Student: A phenylalanine sits on one of the target's helices, among aliphatic and charged side chains. What protein is this?

Tutor: Aryl-sulfate sulfotransferase from Micavibrio sp., possibly just one domain, and our binder is a nanobody. All structures and binding effects here are computed, not measured.

Student: These are the sequences, numbered sequentially rather than by an antibody scheme.

Target: MIKRSVNIQGHATSITLEEEFWHILKAISKKTKRPIRQIVAELDEKKAPEDNLSSAIRVFVLKSVQDGSLD

Starting nanobody: QVQLVESGGGSVQAGGSLRLSCAASGTTSRINVMGWFRQAPGKEREGVAALGTITLSTYYADSVKGRFTVSLDNAKNTVYLQMNSLKPEDTALYYCAASTGYSLKEAMAGGVDYWGQGTQVTVSA

Structure prediction before any mutation:
């Protein structure tokens, strides 16, 4: 588990993910040319209010791999 | 509840271009994929193009790659389909579609939560 601080709309938010998810999230960021902070901010805005942000990130990473976004 | 309203359909000669628009209204905050399907008479509805709202990643059916471009105007909650080099086989009813899931491939396989009414595109030889 790796904890990192990410700035979301002027607020530092602490996010804890397994190292494998951080690696894939970085790869998605590089391929799509979108900073990790922007990807995370969009996910936070679009998730249901009761949902956990780290869980939303993991599901997004899973679906991105299934779509072949890194191939 | 989300409403999707297509516009921009019409008739064009082969080789021509059209641009479809789809405006989304209602509770659009959880829409993560927007895209386009088409259905020709007597055929199954097929996924054409899709765009993910998180990273702006795109998906295209092989039959339209290089000719069609999907894009998004987030400020207007509007997705566009620019159709160039149109062929008679592109003639179909085109539907806007939206999904709350993250996967473009799942959405294009029919994992769609909201459908538009459709707009007709006719390409004459």
């Amino acid at each position: 588990m790796i904890k990192r601080s990410v700035n979301i709309q002027g607020h530092a938010t602490s996010i804890t993910l397994e190292e494998e998810f951080w690696h894939i999230l970085k790869a998605i960021s590089k391929k799509t040319k979108r900073p990790i902070r922007q990807i995370v901010a969009e996910l936070d805005e679009k998730k249901a209010p009761e949902d956990n942000l780290s869980s939303a990130i993991r599901v997004f990473v899973l679906k991105s791999v299934q779509d072949g976004s890194l191939d | 509840q989300v409403q999707l309203v297509e516009s921009g359909g019409g008739s064009v000669q082969a080789g021509g271009s059209l641009r479809l628009s789809c405006a989304a209204s209602g509770t659009t905050s959880r829409i993560n994929v927007m895209g386009w399907f088409r259905q020709a008479p007597g055929k199954e509805r097929e996924g054409v193009a899709a765009l993910g709202t998180i990273t702006l990643s795109t998906y295209y059916a092989d039959s339209v790659k290089g000719r069609f471009t999907v894009s998004l105007d987030n400020a207007k909650n509007t997705v566009y389909l620019q159709m160039n080099s149109l062929k008679p086989e592109d003639t179909a009813l085109y539907y806007c579609a939206a999904s709350t899931g993250y996967s473009l491939k799942e959405a294009m396989a029919g994992g769609v939560d909201y459908w538009g009414q459709g707009t007709q595109v006719t390409v004459s030889a």

Is the glutamate 106 to serine mutant predicted to bind more strongly?

Tutor: No, it appears to bind more weakly. Glu106, in the binder's CDR3 loop, forms a salt bridge with target Lys63, which a short, neutral serine probably cannot replace. The mutant has no reliable pose, so its contacts are unknown. We keep the starting design.

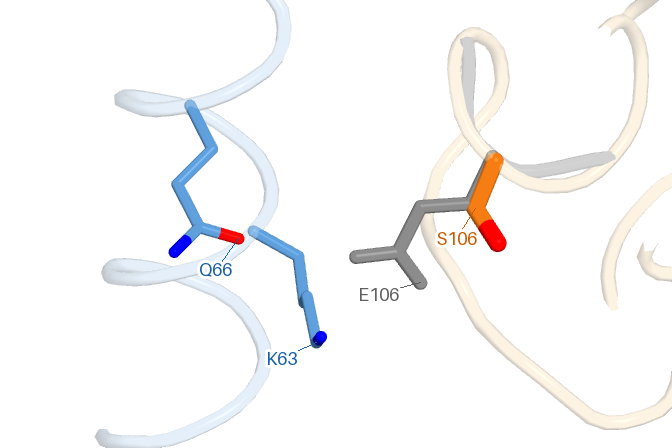
Glutamate 106 to serine, overlaid on the earlier pose near target Lys63 and Gln66, with the old side chain gray, the new orange and target residues blue. Here and below, any dashes link polar atoms that lie close in one sampled model; only those that persist from model to model count as bonds in the text.

Student: Does threonine 53 to proline bind less well than the best design so far?

Tutor: Yes, less well in the prediction, with no dependable pose. Thr53 in CDR2 only grazes target Glu42 and Lys46, so contacts explain little. Proline may distort the loop.

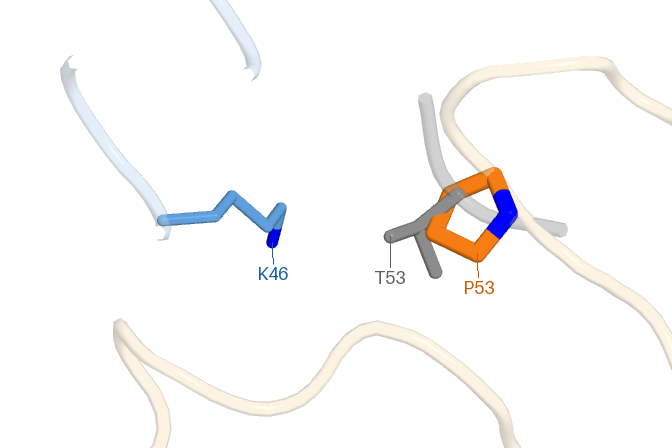
Threonine 53 to proline, near target Lys46.

Student: If the binder carried arginine 30 to isoleucine, would binding get stronger?

Tutor: No, it is expected to weaken. Arg30 in CDR1 rests against Ala48 in a target loop. The mutant's placement is uncertain, but isoleucine may lack the reach or polarity this spot needs.

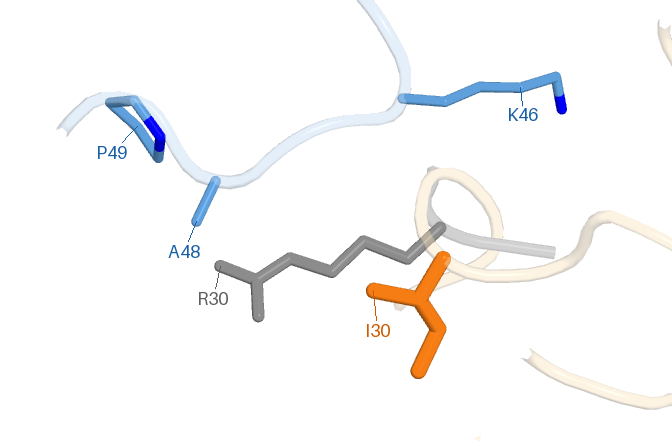
Arginine 30 to isoleucine, near target Lys46, Ala48 and Pro49.

Student: Does lysine 105 to asparagine cost us anything?

Tutor: Yes, predicted binding drops, and the pose is unresolved. Lys105 in CDR3 lies against target Asp67 and hydrogen-bonds to it through the backbone. Asparagine keeps that backbone, so lysine's length or charge may matter too.

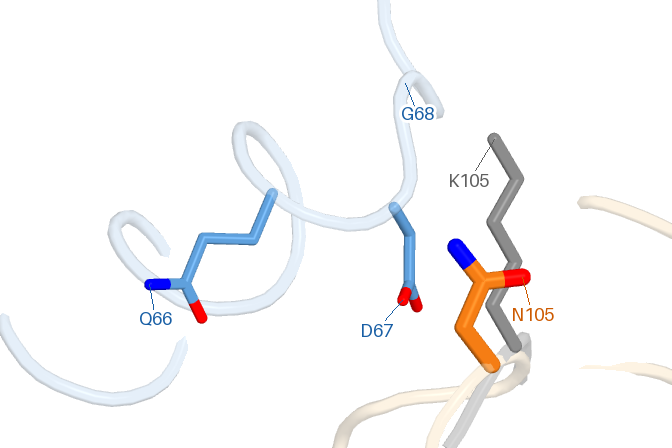
Lysine 105 to asparagine, near target Gln66, Asp67 and Gly68.

Student: Is serine 29 to alanine with isoleucine 54 to asparagine predicted to bind more strongly?

Tutor: No, far more weakly, without a credible pose. Ser29 in CDR1 just brushes target Lys46. Ile54 in CDR2 nestles against target Glu42, Leu43, Lys46 and Phe60, with a backbone hydrogen bond to Arg34. A polar amide on that largely greasy patch is the likelier problem, though neither mutation is tested alone.

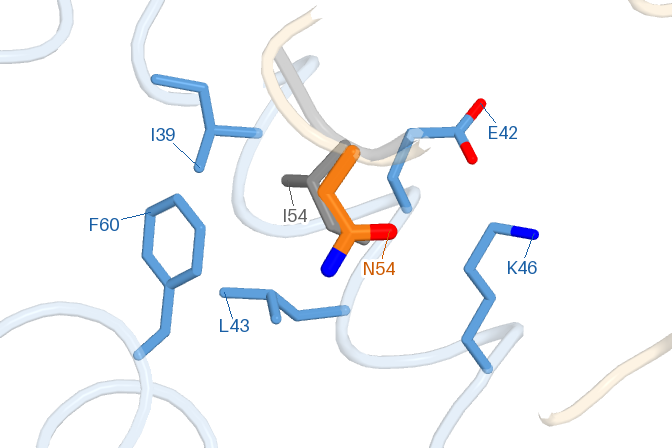
Isoleucine 54 to asparagine, overlaid on the earlier pose near target Glu42, Leu43, Lys46 and Phe60.

Student: Does threonine 55 to serine with lysine 105 to arginine bind less well?

Tutor: Yes, much less well by prediction, and it cannot be placed reliably. Thr55 in CDR2 contacts target Thr32, Ile39 and Phe60, and serine lacks its methyl group. Arginine keeps the charge beside target Asp67 but has a bulkier tip. Either could spoil the fit.

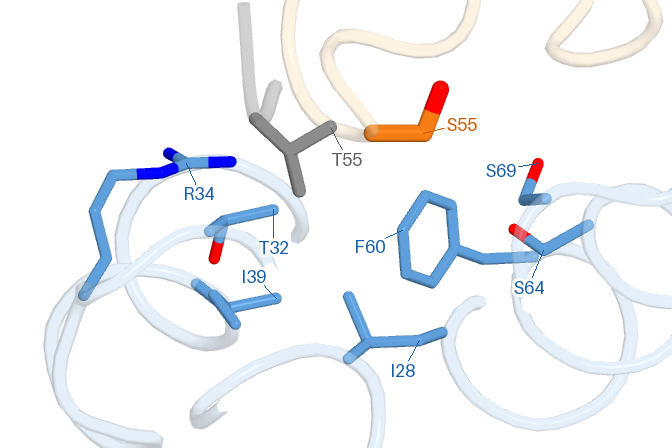
Threonine 55 to serine, near target Thr32, Ile39 and Phe60.

Student: Would tyrosine 102 to serine with leucine 104 to isoleucine strengthen binding?

Tutor: No, modelled binding weakens, and the pose is uncertain. Both sit in CDR3, where Tyr102 covers target Leu43, Val59, Phe60 and Lys63, and Leu104's backbone hydrogen-bonds to target Asp67. Losing the ring plausibly leaves a gap, though isoleucine's branching could also interfere.

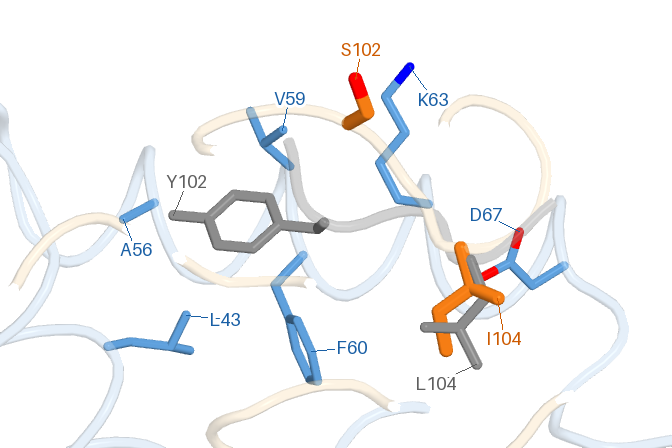
Tyrosine 102 to serine and leucine 104 to isoleucine, overlaid on the earlier pose near target Leu43, Val59, Phe60, Lys63 and Asp67.

Student: Is there a cost to asparagine 32 to aspartate with threonine 55 to glutamine?

Tutor: Yes, computed binding falls, and no trustworthy pose emerges. The binder's Asn32, in CDR1, only skims target Lys46. Glutamine may be too long and polar for Thr55's niche by target Phe60, but the added negative charge could also be responsible.

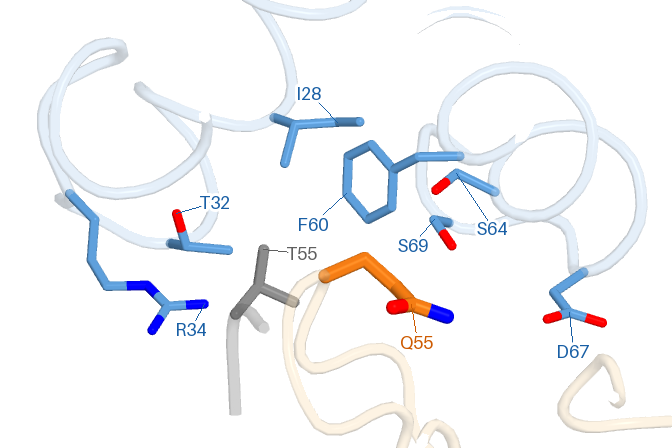
Threonine 55 to glutamine, near target Ile28, Thr32 and Phe60.

Student: Is arginine 30 to methionine predicted to bind more strongly?

Tutor: No, more weakly, again without a firm pose. Methionine is long and flexible, yet fares like isoleucine. Perhaps arginine's charged tip matters, although its contact with target Ala48 doesn't show why.

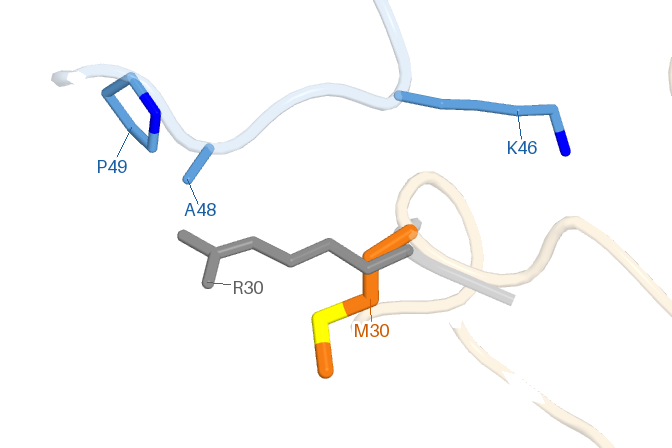
Arginine 30 to methionine, near target Lys46, Ala48 and Pro49.

Student: Does isoleucine 54 to leucine with serine 103 to glycine bind less well?

Tutor: Yes, far less well in the prediction, with no settled pose. Ser103 in CDR3 touches target Lys63 and hydrogen-bonds to Asp67, and glycine removes its hydroxyl. Leucine stays hydrophobic but presents a different shape to target Leu43 and Phe60. We cannot separate these effects.

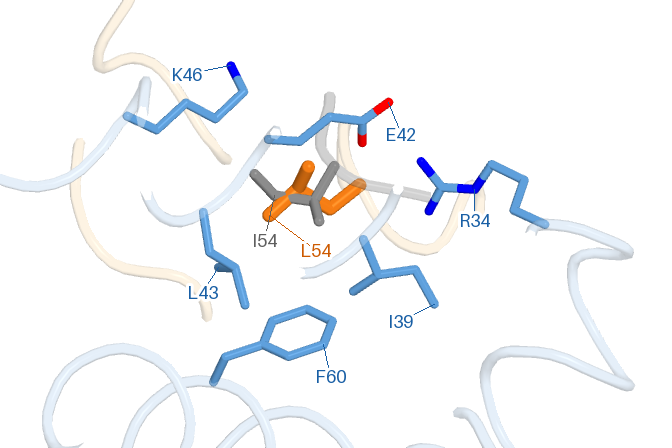
Isoleucine 54 to leucine, near target Glu42, Leu43 and Phe60.

Student: With serine 29 to proline and tyrosine 102 to tryptophan, would binding get stronger?

Tutor: No, it is expected to weaken sharply, and the pose is unreliable. Tryptophan may be too large for tyrosine's seat by target Val59 and Phe60, or proline may bend CDR1 near target Lys46.

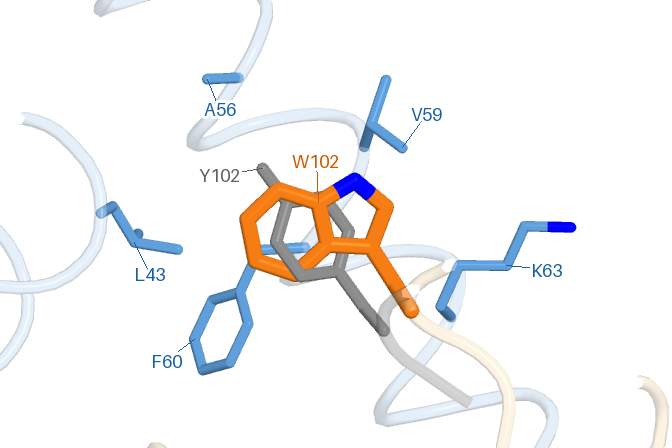
Tyrosine 102 to tryptophan, near target Leu43, Val59, Phe60 and Lys63.

Student: Does leucine 56 to glycine with serine 57 to phenylalanine cost us anything?

Tutor: No, it gains predicted binding. In CDR2, position 56 only grazes target Arg34, before and after. Ser57 hardly reaches target Thr32, whereas Phe57 lies against target Ile28, Lys31, Thr32 and Ser69. The ring probably covers unused nonpolar surface, though glycine's flexibility may contribute.

Elsewhere, binder Leu104 now leans on target Asp67, while binder Ile54 loses contact with Phe60 and Thr55 with Ile39. Both mutations carry forward in the best design so far.

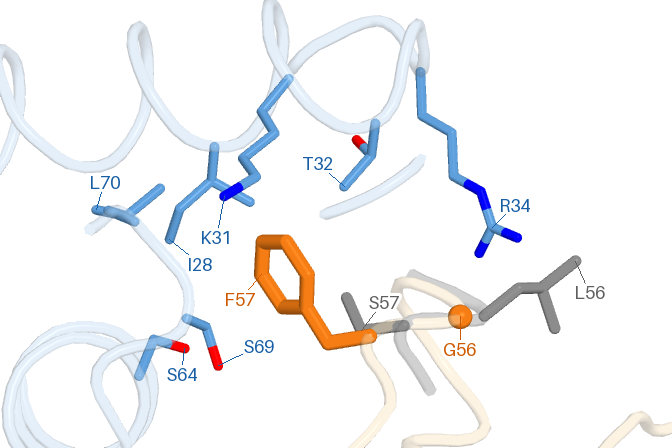
Serine 57 to phenylalanine and leucine 56 to glycine, near target Ile28, Lys31, Thr32, Arg34 and Ser69.

Student: On that design, is lysine 105 to arginine with glutamate 106 to alanine predicted to bind more strongly?

Tutor: No, much more weakly, with no convincing pose. Alanine cannot form the salt bridge to target Lys63, which fits the earlier serine result. Arginine beside target Asp67 may add to the loss.

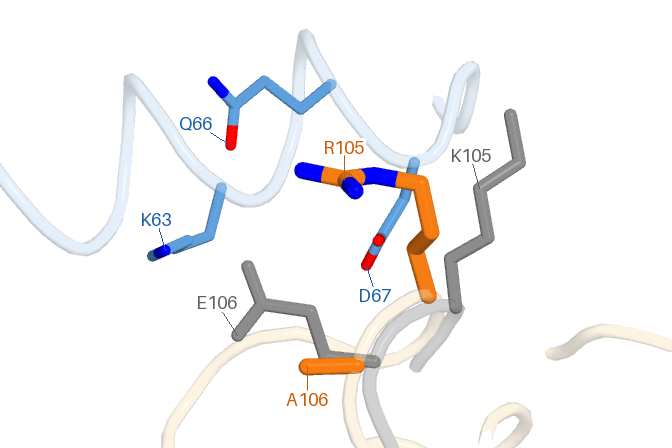
Lysine 105 to arginine and glutamate 106 to alanine, overlaid on the earlier pose near target Lys63, Gln66 and Asp67.

Student: Does leucine 104 to aspartate bind less well than the best design so far?

Tutor: Yes, predicted binding is far poorer, and the placement is unclear. Leu104 both touches target Asp67 and hydrogen-bonds to it through the backbone. A second carboxylate there would probably be repelled.

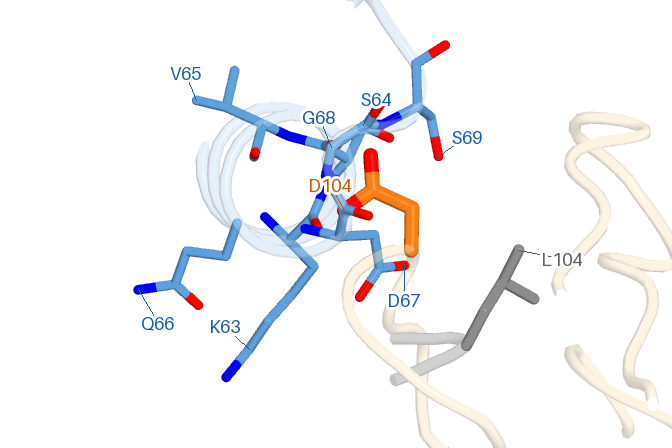
Leucine 104 to aspartate, overlaid on the earlier pose near target Gln66, Asp67 and Gly68.

Student: If the binder carried asparagine 32 to lysine, would binding get stronger?

Tutor: Yes, it is predicted to strengthen. Where Asn32 only skims target Lys46, Lys32 lies against it and hydrogen-bonds to its backbone. The longer side chain presumably reaches a carbonyl oxygen, which suits its amino group despite the neighbouring positive charge.

Binder Ile54 regains target Phe60, and Thr55 regains Ile39. In exchange, binder Ile31 loses its backbone hydrogen bond to target Lys46, and Ile54 no longer rests on that lysine. This becomes the best design so far.

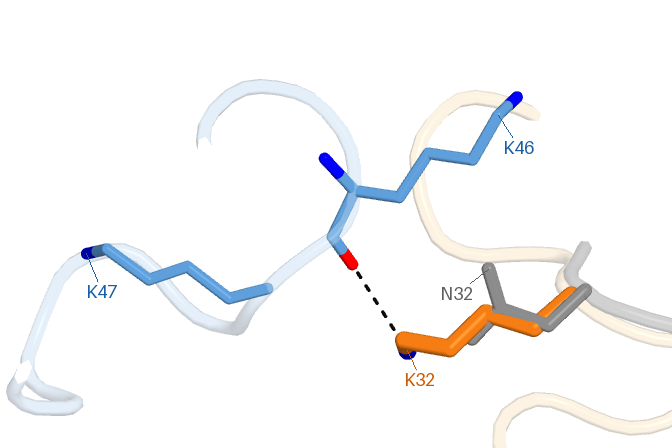
Asparagine 32 to lysine, near target Lys46 and Lys47.

Student: Does isoleucine 54 to glutamate with tyrosine 102 to histidine cost us anything?

Tutor: Yes, a great deal of predicted binding, and the pose is unresolved. Both original residues contact target Leu43 and Phe60. Glutamate would bring charge to that patch, close to target Glu42, while histidine offers a smaller, more polar ring. Either could be responsible.

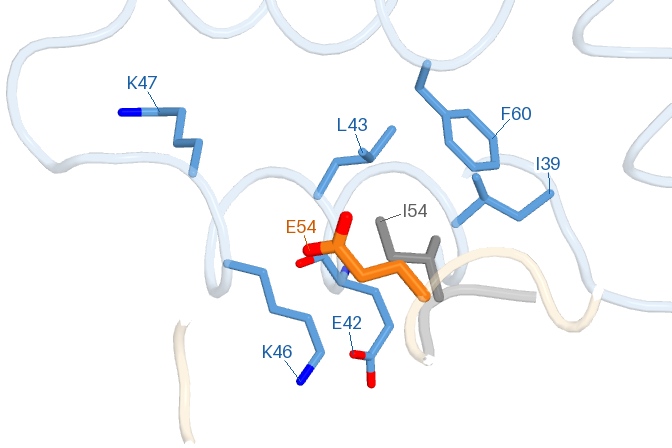
Isoleucine 54 to glutamate, overlaid on the earlier pose near target Glu42, Leu43 and Phe60.

Student: Is isoleucine 54 to serine with threonine 55 to proline predicted to bind more strongly?

Tutor: No, far more weakly, without a dependable pose. Serine probably leaves target Leu43 and Phe60 poorly covered, and proline may reshape the backbone next to the hydrogen bond with target Arg34.

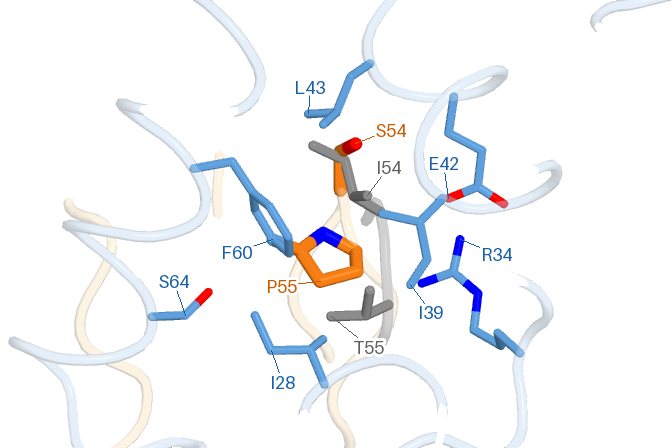
Threonine 55 to proline and isoleucine 54 to serine, near target Arg34, Ile39, Leu43 and Phe60.

Student: Which design is best overall?

Tutor: The one combining leucine 56 to glycine, serine 57 to phenylalanine and asparagine 32 to lysine. Its predicted binding is far better than the start's, although confidence in the interface is only moderate.

Final nanobody: QVQLVESGGGSVQAGGSLRLSCAASGTTSRIKVMGWFRQAPGKEREGVAALGTITGFTYYADSVKGRFTVSLDNAKNTVYLQMNSLKPEDTALYYCAASTGYSLKEAMAGGVDYWGQGTQVTVSA

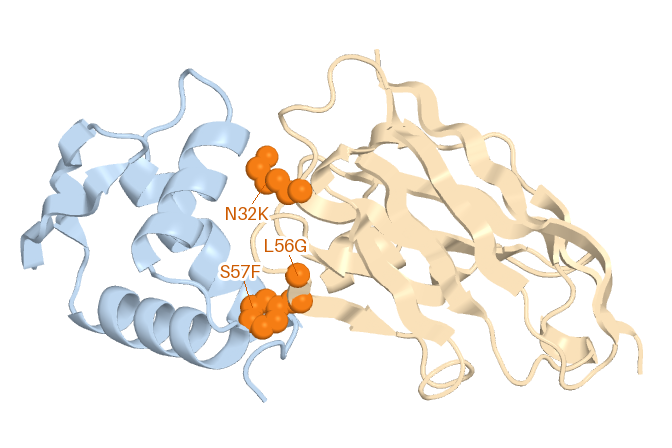
The final complex, with the target pale blue, the binder pale orange and the side chains that differ from the start as orange spheres.

Student: So what does this target want from a binder?

Tutor: The predictions favor closely fitted side chains around target Phe60: isoleucine at binder position 54, threonine at 55 and tyrosine at 102. They also favor phenylalanine at 57, paired with glycine at 56, beside target Ile28 and Thr32. The evidence for all these comes from double mutants.

Around that core, they favor binder Lys32 reaching the backbone of target Lys46, Arg30 beside target Ala48, and Glu106 pairing with target Lys63. Binder Ser103, Leu104 and Lys105 hold target Asp67 through hydrogen bonds.

They argue against negative charge at binder position 104, hydrophobic replacements at 30, asparagine at 105, proline at 53 and losing the carboxylate at 106. Be wary of reshaping the side chains around target Phe60, since even mutants with conservative swaps there are predicted to bind much more weakly.